The target is a bacterial protein known as group-specific protein: MNIENKMQVILDKRKKLNLNDDYGIQKSWNEIIEVLSENEENTIRYLENCSKEDLYWISEVFEDIAEIVQSKEFINCLRKLDKKFPKLEMTKDIDIAESYIENL

The starting binder is a nanobody, numbered sequentially along its chain: EVQLVESGGGLVQPGGSLTLSCAASGFTFSDYVMAWYRQAPGKKRELVAGISSGGIAIYMDSVKGRFTISRDNAKNSVYLQMNSLRAEDTAVYYCATSRSSHITKAILESSIDLWGQGTLVTVSS

Predicted structure:
Amino acid sequence: MNIENKMQVILDKRKKLNLNDDYGIQKSWNEIIEVLSENEENTIRYLENCSKEDLYWISEVFEDIAEIVQSKEFINCLRKLDKKFPKLEMTKDIDIAESYIENL
Amino acid sequence: EVQLVESGGGLVQPGGSLTLSCAASGFTFSDYVMAWYRQAPGKKRELVAGISSGGIAIYMDSVKGRFTISRDNAKNSVYLQMNSLRAEDTAVYYCATSRSSHITKAILESSIDLWGQGTLVTVSS
């Protein structure tokens, strides 16, 4: 299953979870982190083409992905998305994600 | 010291309205996600509403359209306007705060850094 199909299944589930379903939400985060931390180049290509709605949910775990992939290129991708979708209010999330990149 | 102090609870009739306030001190309020939780007797504490530092609000389904969360960063305060109150809304309401960045992550109970003492809301005829 390619990255787009995996992410669609995971995000469709995340969007429908009850706000008080702590276990289900954390399980969904772990799934998103696993898929998007596997291959940096695939993740960047996926994020460049993902919808505003999907990006809103993925931004929950930007810092977790950044901590794993340790990539300036990943942060640069997020900064471009922040400019493209300013109403998502992702700037602080990206700042935190960047703070986890060692040796910047 | 860092603290959250709720006020505005009381007895109200079904269909009535009430405004809860939460005053924060001892931290940079404008950087934090704020939330209201409630706990009815014999039930689990549950999220009611949350508001991001920039004012994005989210609500549990049963209160959507009836409750409004808002914040005033100049007064270090968060509010919960409760309209069309029902008996099932009877609970102790807690103000809570989280340092997490994203509102849907920050409002999880496991992410909460600080709780207020609570204010009782009773909806009864």

All structures and binding changes here come from computed predictions, not measurements.

How do S52->G and R99->G change binding? The nanobody's S52 only grazes target E89, and its R99 has no lasting contact. Predicted binding stays about as it is, so the starting design remains the parent sequence. Neither glycine engages the target, which suggests that the lost side chains contribute little in this setting.

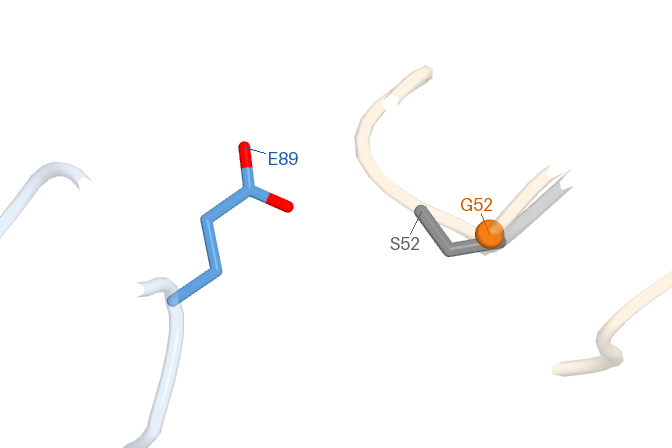
S52->G beside target E89, with the old side chain in gray, the new residue in orange and the target in blue. Each close-up shows one of several predicted models, with close polar atoms joined by dashes; some don't hold up in repeat predictions, and the text doesn't count them.

Would I regret ordering H102->R with T104->N? Both sit in the nanobody's CDR3 loop. H102 lies against target Y56, S59 and E60, hydrogen-bonding to S59 and the Y56 backbone, while T104 rests on target Y56 and W57 and hydrogen-bonds to E60. Probably: predicted binding gets worse, and the pair is dropped. No reliable binding arrangement emerges to show which swap is responsible.

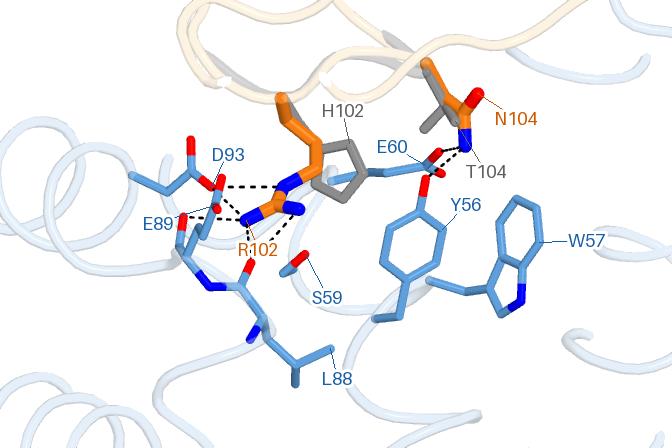
H102->R and T104->N near target Y56, W57, S59 and E60.

Is the effect of S101->A and H102->S on affinity positive, negative or null? The binder's S101 hydrogen-bonds to target D93, next to the histidine that meets target Y56, S59 and E60. The predicted effect is negative, and the parent sequence stays. The variant's placement is uncertain, but disturbing two neighboring hydrogen-bonding residues may leave the loop poorly anchored.

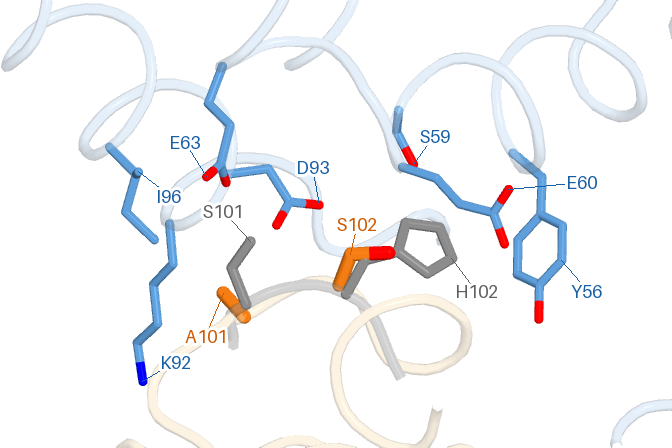
S101->A and H102->S near target Y56, S59, E60 and D93.

Would S52->T tighten or loosen the grip? This CDR2 serine just brushes target E89. Neither, likely: the computed result is about the same, and the swap is not kept. Threonine makes the same glancing contact, so its extra methyl group seems to add nothing here.

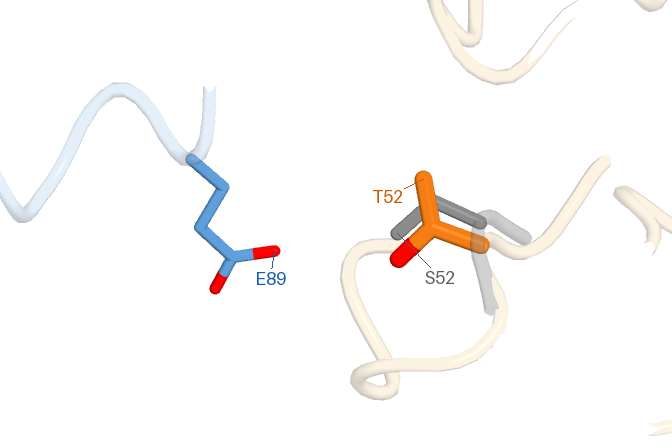
S52->T beside target E89.

Does the variant with S101->K and H102->W retain less affinity than the parent sequence? The outgoing serine bonds to target D93, and the histidine to target Y56 and S59. Yes, it is predicted to retain far less, and it is discarded. There is no dependable picture of the complex, though two larger side chains could plausibly crowd this polar patch.

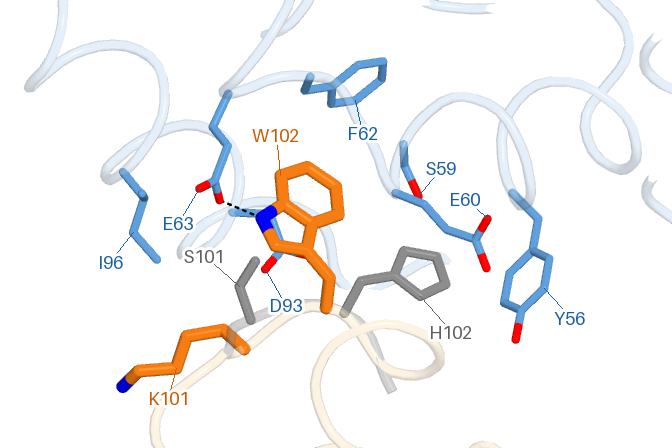
S101->K and H102->W near target Y56, S59, E60 and D93.

Do G54->F and S110->R leave binding unchanged? G54 in CDR2 skims target E89, and S110 in CDR3 hydrogen-bonds to target Q26. No, predicted binding goes down sharply, and neither is kept. Both swaps put bulk where a small residue stood, a possible cause, but the modelled complex is too uncertain to confirm it.

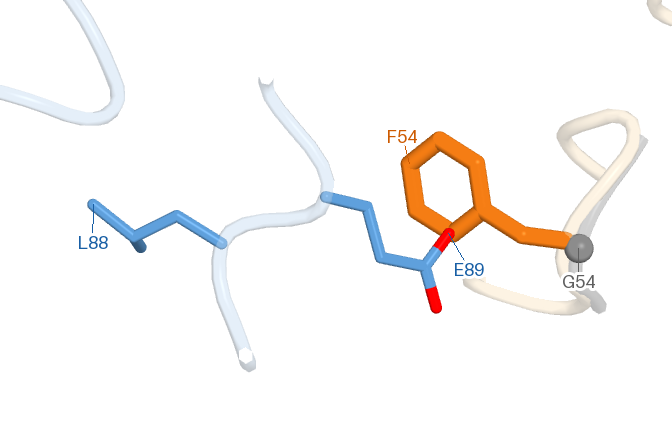
G54->F laid onto the earlier design's pose, near target L88 and E89.

What do V33->T and K105->R do to binding? V33 in CDR1 has no regular partner on the target, while K105 in CDR3 leans on target W29 and forms a salt bridge with D64. They boost predicted binding greatly, and this variant becomes the parent sequence.

The binder's R105 keeps both of lysine's contacts, lies along target E60 and E63, hydrogen-bonds to the E60 backbone and adds a salt bridge with E63. Arginine's broad, charged tip can engage several oxygens at once, which suits this acidic stretch. The binder's T33 stays out of contact, so arginine is the likelier contributor, although the pairing leaves that unproven.

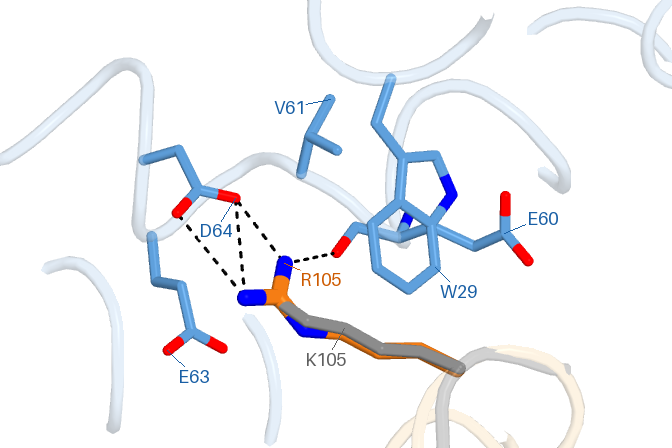
K105->R among target W29, E60, E63 and D64.

Is R105->Y with L108->V an order I'd regret? The arginine bridges to target E63 and D64, and L108 in CDR3 nestles against target D22, I25 and W29. Probably: binding is expected to get much worse, so the parent sequence stands. The variant cannot be placed with confidence. Tyrosine lacks the charge for salt bridges and valine has less reach than leucine, so either could hurt.

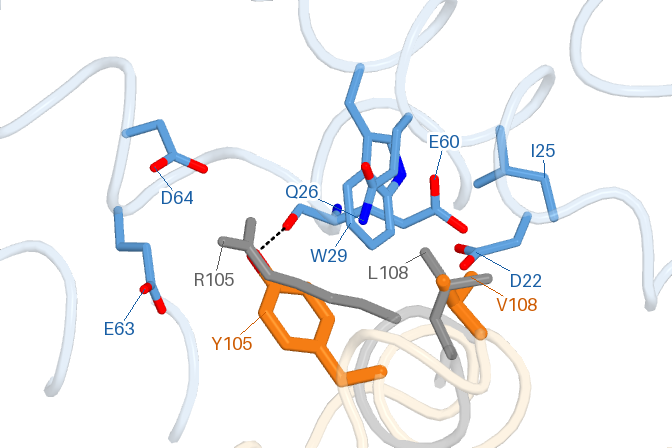
R105->Y and L108->V near target D22, I25, W29, E63 and D64.

Are R105->K and S111->N positive, negative or null for affinity? The first restores lysine opposite target E63 and D64, and the second replaces a CDR3 serine that grazes target W29. Strongly negative, by prediction, and both are set aside. Lysine keeps the bridge to target D64 but loses E63, while the binder's N111 still only grazes W29. Elsewhere, binder S110 loses its hydrogen bonds to target D22, and binder H102 its packing against target D93. Positive charge alone may not be enough, though the second swap clouds the comparison.

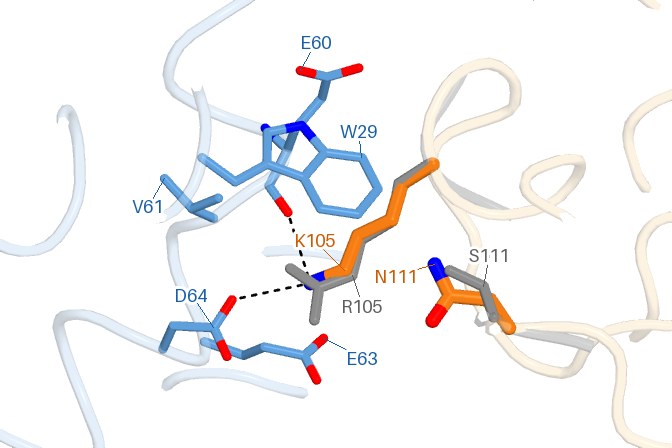
R105->K and S111->N near target W29, E60, E63 and D64.

Would H102->N alone tighten or loosen the hold on the target? In the current parent sequence, this histidine fits against target Y56, S59, E60 and D93. Loosen it, the prediction says, so histidine stays. Asparagine preserves hydrogen bonds to target S59 and D93 and still touches E60, but it loses Y56 altogether. A new contact between binder I107 and target L19 apparently does not compensate. The ring's shape probably matters alongside its hydrogen bonding.

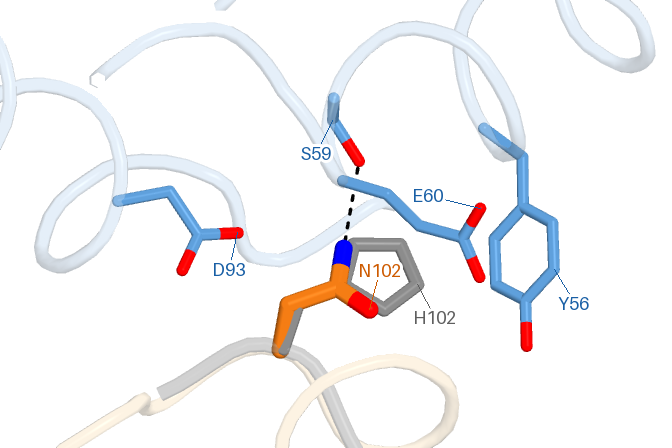
H102->N among target Y56, S59, E60 and D93.

Does a variant carrying T104->R and S110->L keep less affinity than the parent sequence? The threonine sits on target Y56 and W57 and bonds to E60, while the serine bonds to target D22 and Q26. Yes, its modelled affinity is far lower, and it is dropped. The new arginine forms a salt bridge with target E60 but comes close to the like charge of target R14. The leucine finds no stable contact, and binder H102 lets go of target Y56. Repulsion and lost hydrogen bonds may together outweigh the new bridge.

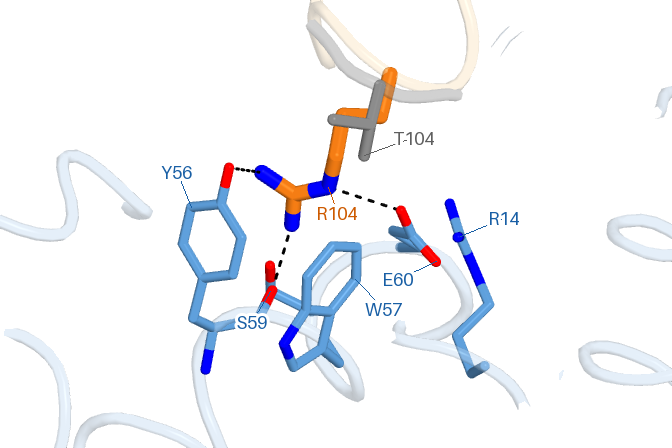
T104->R among target R14, Y56, W57 and E60.

Is binding unchanged by I56->L and T104->V? I56 in CDR2 just reaches target E89, and the threonine offers its hydroxyl to target E60. No, predicted binding falls steeply, and the parent sequence is retained. The leucine makes no lasting contact, and the valine touches target E60 without the hydrogen bond or the packing against Y56 and W57. Valine is nearly threonine's shape, which points suspicion at the missing hydroxyl.

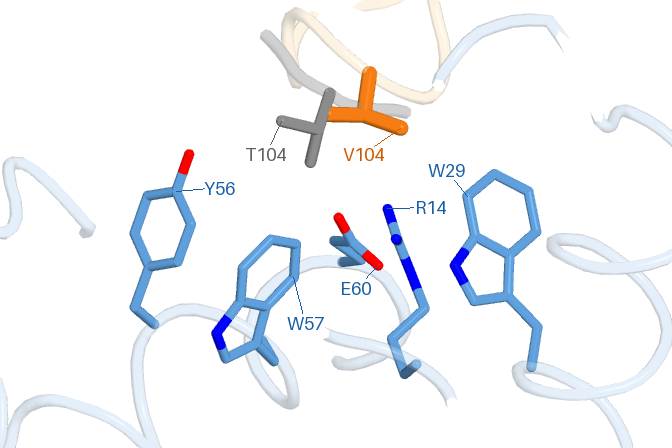
T104->V near target Y56, W57 and E60.

How does binding respond to L108->G and E109->P? In CDR3, L108 covers target D22, I25 and W29, while E109 has only slight contact with target D22. Predicted binding improves, and both swaps join the parent sequence.

Proline takes over the packing, settling against target D22, I25, Q26 and W29, while glycine merely brushes W29. The binder's S110 gives up its bonds to target D22. Glycine's flexibility may let the rigid proline ring seat itself, and removing a negative charge near D22 may also help, but the two swaps cannot be credited separately.

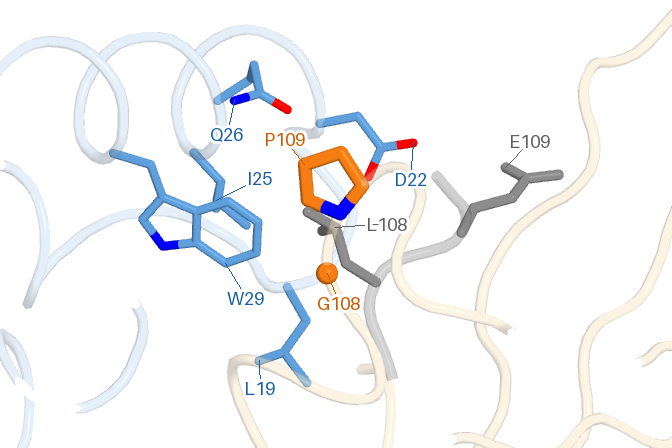
L108->G and E109->P beside target D22, I25, Q26 and W29.

Would I be sorry to order R99->Y with T104->Y? The binder's R99 now hydrogen-bonds to target Y100, and its T104 touches target W57 and bonds to E60. Probably: computed binding is far worse, and the pair is discarded. The tyrosine at 99 hardly reaches target K92. The one at 104 meets target L19, Y56 and W57 but lacks the E60 bond, and binder P109 loses target I25, Q26 and W29. A bulky ring may be levering the loop out of place.

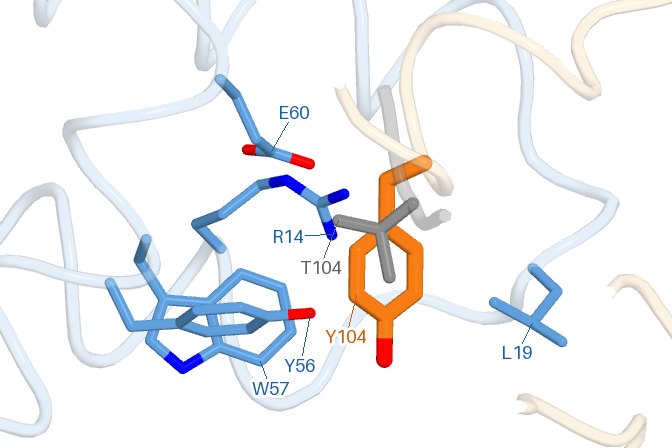
T104->Y near target L19, Y56, W57 and E60.

Is T104->I by itself positive, negative or null for affinity? It replaces the same threonine, beside target W57 and E60, with a somewhat larger nonpolar residue. The predicted effect is strongly negative, so threonine stays. No trustworthy bound structure results, but taken with the other swaps here, this suggests a need for both small size and a hydroxyl.

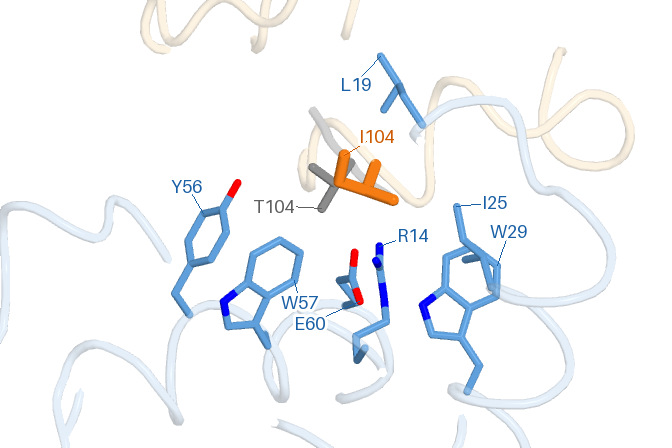
T104->I near target L19, Y56, W57 and E60.

Would I103->V and R105->P tighten or loosen the grip? The binder's I103 lightly touches target Y56, while its R105 engages target W29, E60, E63 and D64. They are predicted to loosen it greatly, and neither carries forward. The binding geometry is unresolved, but proline cannot form arginine's salt bridges and may also distort the loop.

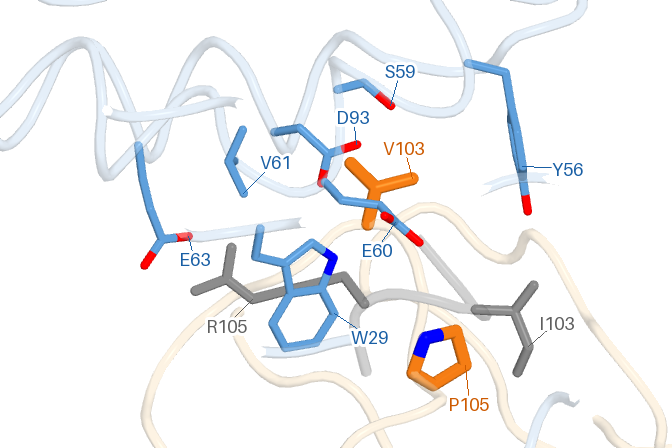
I103->V and R105->P near target W29, Y56, E60 and E63.

Does S52->T, made on the current parent sequence, leave less affinity? The CDR2 serine now has no persistent target contact. No, the variant is predicted to hold more, and it becomes the parent sequence. Threonine has no persistent contact either, so the contacts do not explain the gain. The same swap is neutral in the starting design, which suggests that its effect depends on the surrounding sequence.

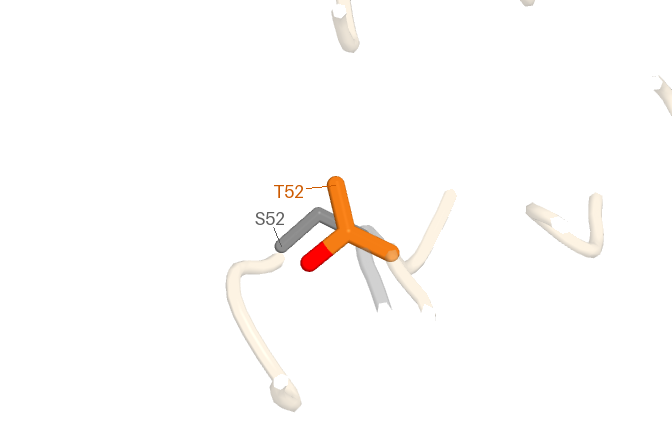
S52->T, with no target residue close enough to be drawn.

Do R99->K and S111->H leave binding where it is? The binder's R99 now forms a salt bridge with target E63, lies against I96 and hydrogen-bonds to Y100, while its S111 skims target W29. No, predicted binding goes down, and the pair is not kept. Histidine gains packing against target W29, but lysine retains only a faint touch on I96. Losing arginine's polar contacts probably costs more than the histidine adds.

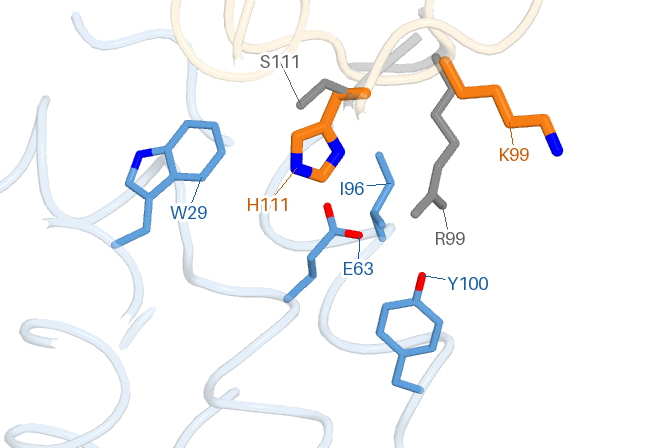
R99->K and S111->H near target W29, E63, I96 and Y100.

The best design overall carries V33->T, S52->T, K105->R, L108->G and E109->P. It is predicted to bind far better than the start, with a confidently modelled interface.

Its sequence is: EVQLVESGGGLVQPGGSLTLSCAASGFTFSDYTMAWYRQAPGKKRELVAGITSGGIAIYMDSVKGRFTISRDNAKNSVYLQMNSLRAEDTAVYYCATSRSSHITRAIGPSSIDLWGQGTLVTVSS

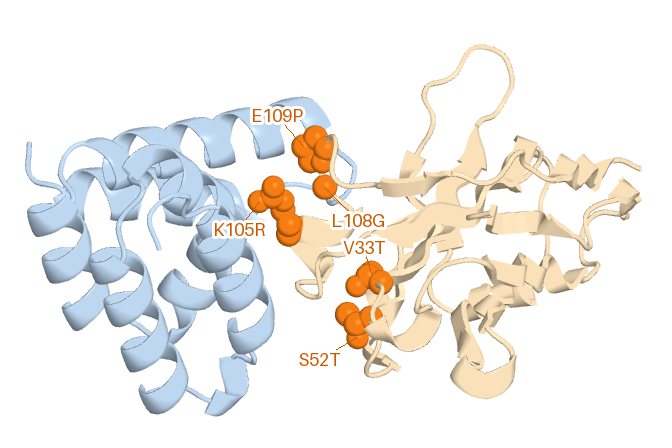
The whole final complex, with the target in pale blue, the binder in pale orange and side chains that differ from the start as orange spheres.

For this target, the predictions favor a binder whose CDR3 carries most of the interface. They prefer histidine at 102, fitting against target Y56, S59 and E60, and a small hydroxyl-bearing threonine at 104, bonding to target E60. Single swaps support both choices. Paired swaps suggest arginine over lysine at 105, facing target E63 and D64, and at 99, reaching target E63, I96 and Y100. Glycine at 108 with proline at 109 suits the target surface formed by D22, I25, Q26 and W29.

Around that core, binder L47, I58 and I107 gather on target L19, while binder D31 and S101 meet target K92. Threonine at binder position 52 is favored in the final setting, for no evident reason. The predictions argue against replacing the histidine, putting a larger or nonpolar side chain at 104, or giving up either arginine, even when a variant picks up new contacts in exchange.